Engineer: This site mixes exposed hydrophobic side chains with acidic and basic ones, so a binder has to cover the greasy parts without stranding a charge. The target is a Roadblock/LAMTOR2 domain-containing protein from Archangiaceae.

Target sequence: MEAVRNICRDLVEGLEGGLACAVIDLRTTQLIGVYNKVTGKSTLHEAVVAGFAEMFRGPSVTRVEQLVRMQRGIPENGDYAFQEIQIVSRNNLHFASVLSQGRAALMLITSRSTRLEEGWRGVREHIPRIEAVLSTAH

Starting minibinder: SSLSEKEKKKKIADNEAKEVGFSSIEEVFKSPDNVHKLSTEVLETLFKKNPVAALAFVVATYKLQTTLAMSDDEEELEDAEDEFIDAASELVS

Backbone model:
């Protein structure tokens, strides 16, 4: 979706070290919008999108959440246990956040030069714009 | 002589790859699709055994898939492969 792509672009381009940003439908594992600044690379690979979705809806994550809820006496309610995920690799930082009440997630990939605080501020500041677009698209 | 700890972990990962139909763990590392296939089969069989180890394996899988898809850095790839092997070995054990 062009509007989502433009918001992803604003996030990536407004951030020191920004490389790629995507919004992924967690129910279908489809890209809703993506902006990839990295020259010589195409959009996000399907396996990467699938692996990303596993961290929010995968059977292992679901089972861990279920065990925690049972141990604490909390009923099942359909909410994700993880709302925000940060991954640090040798060359990159990954910032991911659930949005649209768990129907989608935003993923931001940066170089290591991005300050963690700035990466999270960027993600959190762009979520309302993305959610507004998604709520009107149906 | 006896195998090092790293060699033992790699042999475990090799065995898992062969059970899914790959010739070796090295074949799995040739593409994100191969990693996805192996990880799916391993998780479906073993996630209940140790859910915390399974979660660590999911994270290692994502990092390896991302590195294979987006990076030309051989050292980063080796780190992701080693982390995947470690996580698979821990889950299987």
């Amino acid at each position: 979706m062009e509007a989502v792509r433009n918001i992803c672009r604003d996030l990536v381009e407004g951030l020191e070290g920004g490389l790629a940003c995507a919004v992924i439908d967690l129910r279908t594992t489809q890209l809703i919008g993506v902006y990839n600044k990295v020259t010589g690379k195409s959009t996000l690979h399907e396996a990467v999108v699938a692996g990303f979705a596993e961290m929010f809806r995968g059977p292992s994550v679901t089972r861990v959440e279920q065990l925690v809820r049972m141990q604490r006496g909390i009923p099942e309610n359909g909410d994700y246990a993880f709302q925000e995920i940060q991954i640090v690799s040798r060359n990159n930082l990954h910032f991911a956040s659930v949005l649209s009440q768990g129907r989608a997630a935003l993923m931001l990939i940066t170089s290591r030069s991005t300050r963690l605080e700035e990466g999270w501020r960027g993600v959190r500041e762009h979520i309302p714009r993305i959610e507004a677009v998604l709520s009107t698209a149906h | 002589s006896s195998l090092s700890e790293k060699e033992k972990k790699k042999k475990i990962a090799d065995n898992e790859a062969k059970e899914v139909g790959f010739s070796s763990i090295e074949e799995v590392f040739k593409s994100p699709d191969n990693v996805h296939k192996l990880s799916t089969e391993v998780l479906e069989t073993l996630f209940k055994k140790n859910p915390v180890a399974a979660l660590a394996f999911v994270v290692a899988t994502y990092k390896l898939q991302t590195t294979l898809a987006m990076s030309d850095d051989e050292e980063e790839l080796e780190d992701a492969e080693d982390e995947f092997i470690d996580a698979a070995s821990e889950l299987v054990s």

Analyst: Every structure and outcome here is a computational prediction, with nothing measured.

Engineer: Binder Y62 lies against the target's G51, F52, M55, I87 and M107 and hydrogen-bonds to its H94. What does Y62->I do?

Analyst: It is predicted to be damaging, and no reliable binding mode emerges. Isoleucine probably lacks the reach of the ring, and it has no hydroxyl for H94.

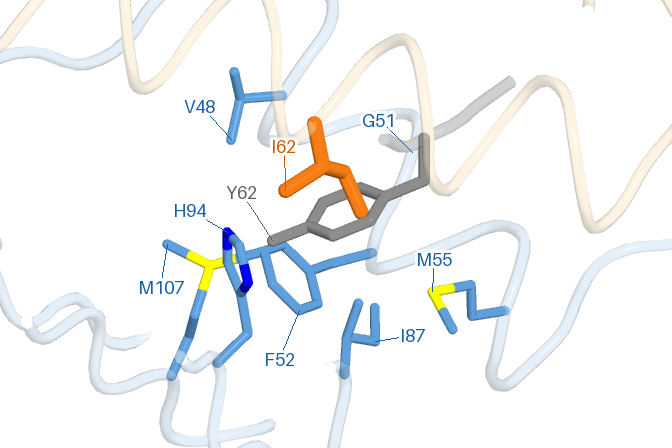
Y62->I near target F52, M55, I87 and H94, with the old side chain gray, the new one orange and target residues blue. These views use one predicted model apiece and draw its polar contacts as dashes; the text counts only contacts that most of the models share.

Engineer: What about H36->F, in the binder's third helix? The histidine just grazes target A50.

Analyst: The modelled interface deteriorates and the placement becomes uncertain. So light a contact does not explain why.

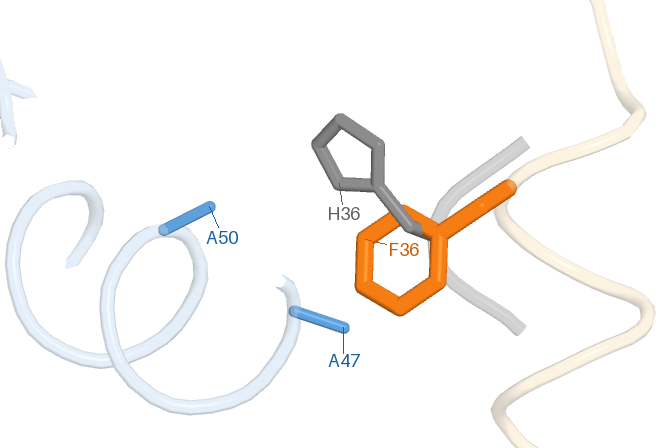
H36->F overlaid on the earlier pose, beside target A47 and A50.

Engineer: In the same helix, D33 brushes target H45 and A47. And D33->P?

Analyst: That is expected to hurt, leaving no dependable pose. Proline may disturb the local backbone.

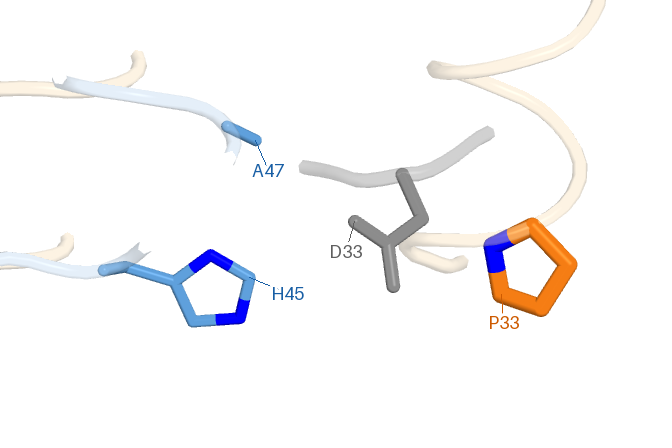
D33->P overlaid on the earlier pose, beside target H45 and A47.

Engineer: How does Y62->E fare, replacing the ring that spans target F52, M55 and H94?

Analyst: It is predicted to be damaging, with no convincing complex. Burying a charge is costly, but since isoleucine also falls short, the missing tyrosine may be the main problem.

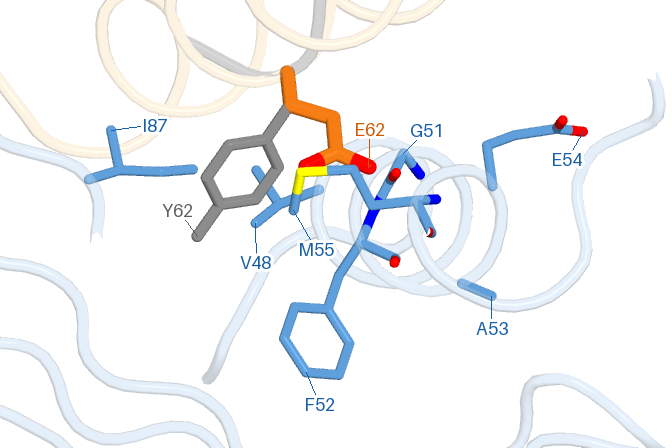
Y62->E overlaid on the earlier pose, near target F52, M55 and I87.

Engineer: E76, in the binder's fifth helix, hydrogen-bonds to target S89 and N91 and touches R90. What follows from E76->M?

Analyst: The modelled interface deteriorates, and the binder has no clear placement. Methionine is probably a poor substitute for a carboxylate at this polar loop.

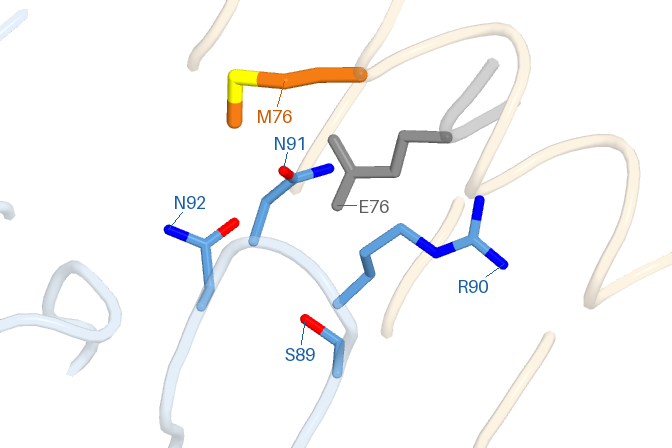
E76->M beside target S89, R90 and N91.

Engineer: L55, in the binder's fourth helix, rests on target F82. What about L55->V?

Analyst: This is expected to hurt, and the docking becomes unreliable. Valine is shorter and less suited to a helix, and either could matter.

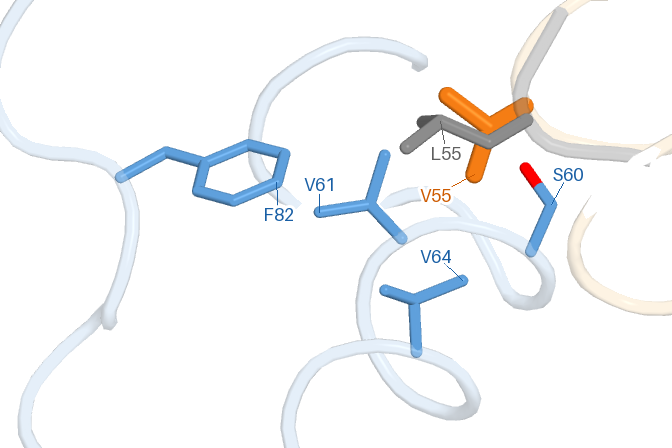
L55->V near target V61, V64 and F82.

Engineer: Consider T66->E + E76->L. T66 touches target H94, and E76 bonds to the target's S89 and N91.

Analyst: The pair is predicted to be damaging, with no trustworthy pose. Leucine cannot make those hydrogen bonds, though either change could be responsible.

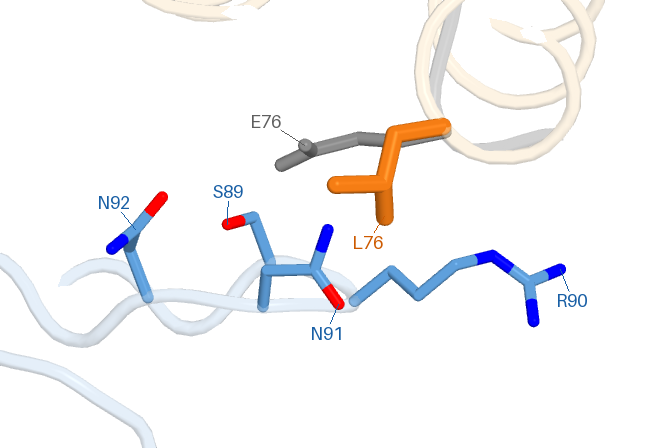
E76->L overlaid on the earlier pose, beside target S89, R90 and N91.

Engineer: And P51->Q + D79->W? P51 meets target R63 and L67, while D79 forms a salt bridge with target R90.

Analyst: The modelled interface deteriorates, leaving the arrangement unresolved. Tryptophan cannot keep the salt bridge, and replacing proline may alter the backbone, but their effects are not separated.

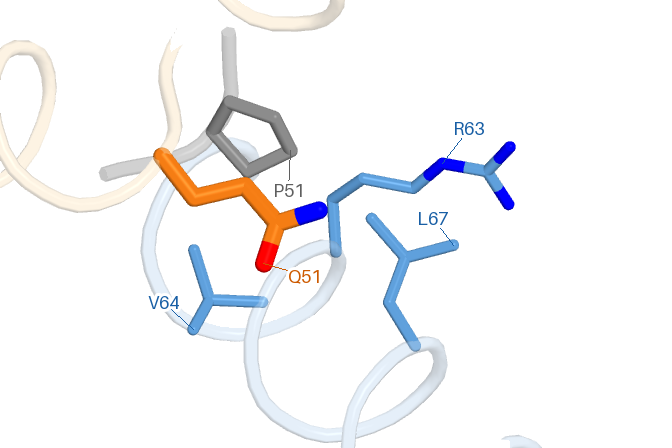
P51->Q near target R63, V64 and L67.

Engineer: Q65, in the fourth helix, only skims target A47, V48 and G51. What does Q65->L do?

Analyst: The modelled interface improves greatly, making this the best design so far. Leucine settles against A47 and V48, a nonpolar patch that probably suits a hydrocarbon better than an amide.

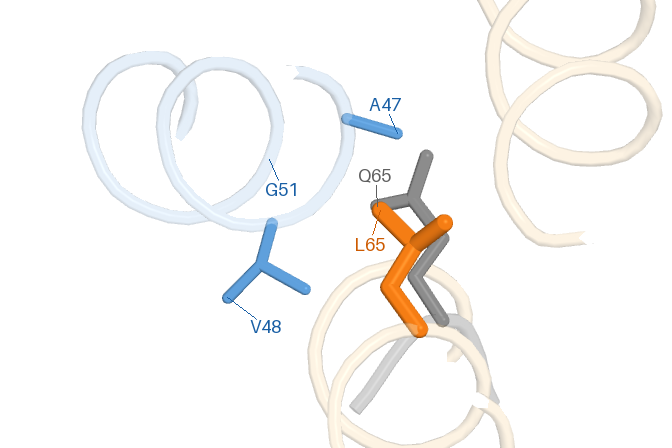
Q65->L beside target A47, V48 and G51.

Engineer: Building on that, what about L43->I? This third-helix leucine has faint contact with target E54 and S60.

Analyst: It is predicted to be advantageous and is carried forward. Isoleucine also brushes target P59, but the contacts remain too light to explain the gain.

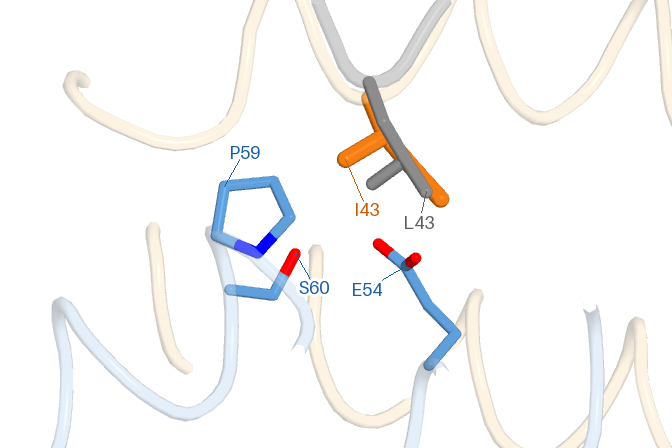
L43->I near target E54, P59 and S60.

Engineer: Then I43->K, replacing the isoleucine that skirts target E54, P59 and S60?

Analyst: It is expected to hurt badly, and no credible pose remains. The position may need a hydrophobic side chain, perhaps to support the binder's own fold.

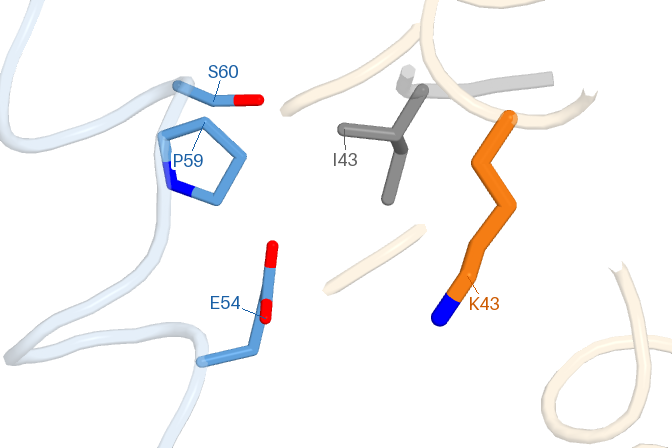
I43->K overlaid on the earlier pose, near target E54, P59 and S60.

Engineer: Take F47->Y + V58->D. F47 covers target P59, S60 and R63, and V58 touches target E54 and M55.

Analyst: The modelled interface deteriorates sharply. Binder D58 hydrogen-bonds to S60 in place of the valine's contacts, Y47 loses R63, and Y62 loses target G51. The binder may have shifted, but neither change can be blamed alone.

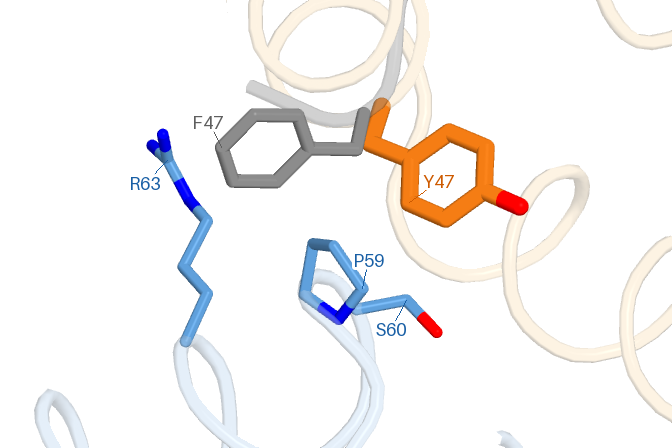
F47->Y near target P59, S60 and R63.

Engineer: What about F47->L + E76->K? F47 has those same partners, and E76 at this stage hydrogen-bonds to target N91.

Analyst: Together they are predicted to be damaging. L47 keeps the ring's partners, while K76 touches N91 without the hydrogen bond. Binder T66 trades target H94 for I109, and M70 gains target L19 and A20, but K63 loses target S89 and its bond to the V88 backbone. A weaker hold on that region is a plausible cause.

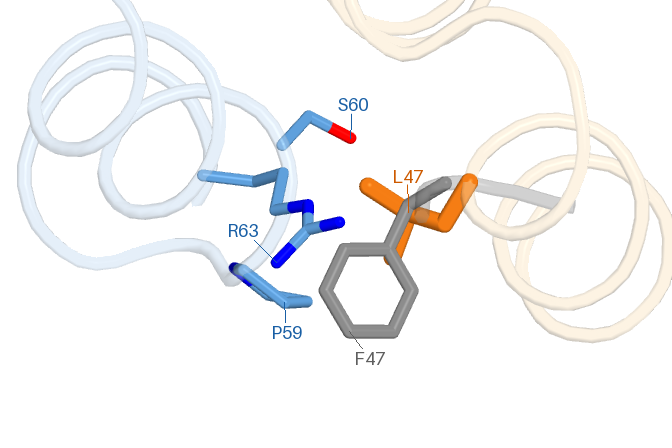
F47->L near target P59, S60 and R63.

Engineer: How about V58->D + A69->E? V58 sits against target E54 and M55, and A69 hardly reaches target H45 and V48.

Analyst: The modelled interface improves, and both changes join the best design so far. D58 hydrogen-bonds to target S60, despite lying near the like-charged E54. E69 rests on target L44 and V48, presumably through its methylene groups. Binder T66 gains target I109, and M70 gains target A20 and V38.

Since V58->D also appears in a much poorer design, its partner change seems to matter, though neither is tested alone.

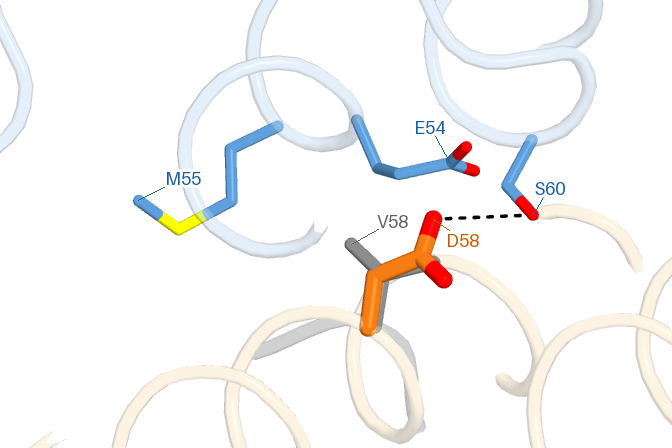
V58->D near target E54, M55 and S60.

Engineer: And D58->E + K63->R? D58 bonds to target S60, while K63 touches target I87 and S89 and bonds to the V88 backbone.

Analyst: The pair is predicted to be tolerated, with no real difference, and is not kept. E58 retains the S60 bond, and it and binder H36 now touch the still like-charged E54 of the target. Binder R63 keeps only S89, and D73 and E76 lose their bonds to target N91. Gains and losses may cancel.

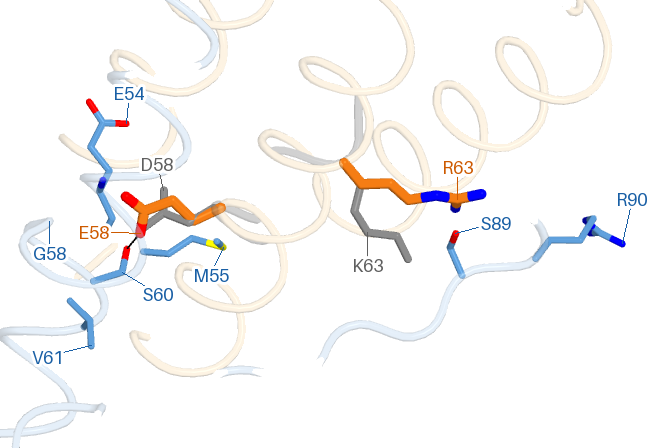
D58->E + K63->R with target E54, M55, S60, S89 and R90.

Engineer: What does I43->K do with D58 and E69 present? Here I43 lightly touches target P59 and S60.

Analyst: It is predicted to be severely damaging. Lysine forms a salt bridge with target E54 and contacts P59, but binder F47 loses target R63. The new charge pair apparently cannot make up for losing the hydrophobic residue.

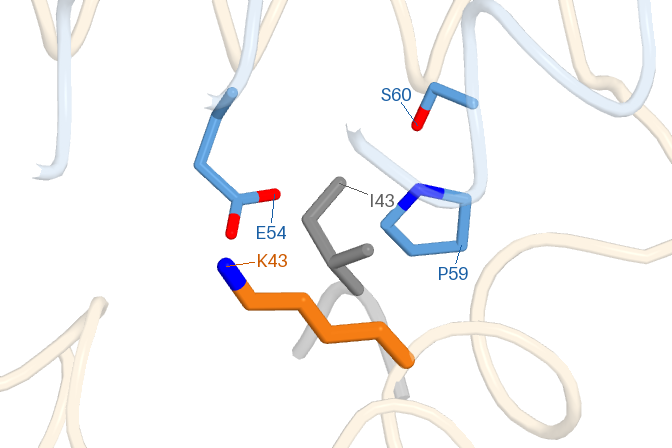
I43->K near target E54, P59 and S60.

Engineer: Which design is best overall?

Analyst: The one carrying L43->I + V58->D + Q65->L + A69->E. Its interface is confidently modelled and predicted to be far better than the start.

Final sequence: SSLSEKEKKKKIADNEAKEVGFSSIEEVFKSPDNVHKLSTEVIETLFKKNPVAALAFDVATYKLLTTLEMSDDEEELEDAEDEFIDAASELVS

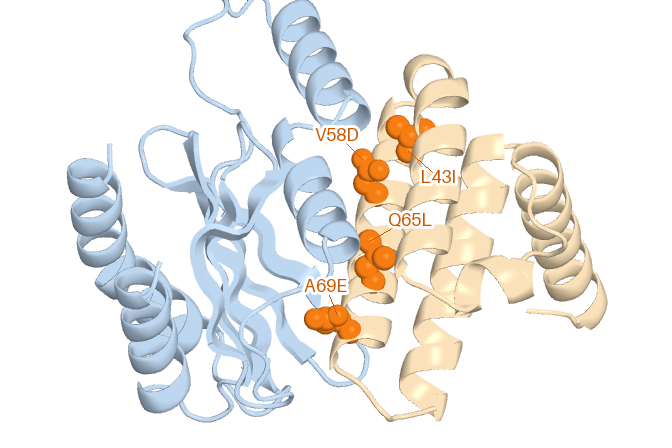
The final complex, with the target pale blue, the binder pale orange and side chains that differ from the start as orange spheres.

Engineer: So what does this target want from a binder?

Analyst: The predictions favor a mostly hydrophobic center on the binder's fourth helix: Y62 reaching target F52, M55 and H94, L65 on target A47 and V48, and L55 against target F82. Around it they favor I43, F47 beside target P59 and R63, and D58 with E69, although the evidence for those last three comes only from paired changes. At the polar edge, they favor keeping binder E75 and D79 near target R90, and E76 near target N91.

They argue against isoleucine or glutamate at binder position 62, valine at 55, proline at 33, phenylalanine at 36 and giving up the acid at 76. Lysine at 43 is strongly disfavored, even when it makes a salt bridge.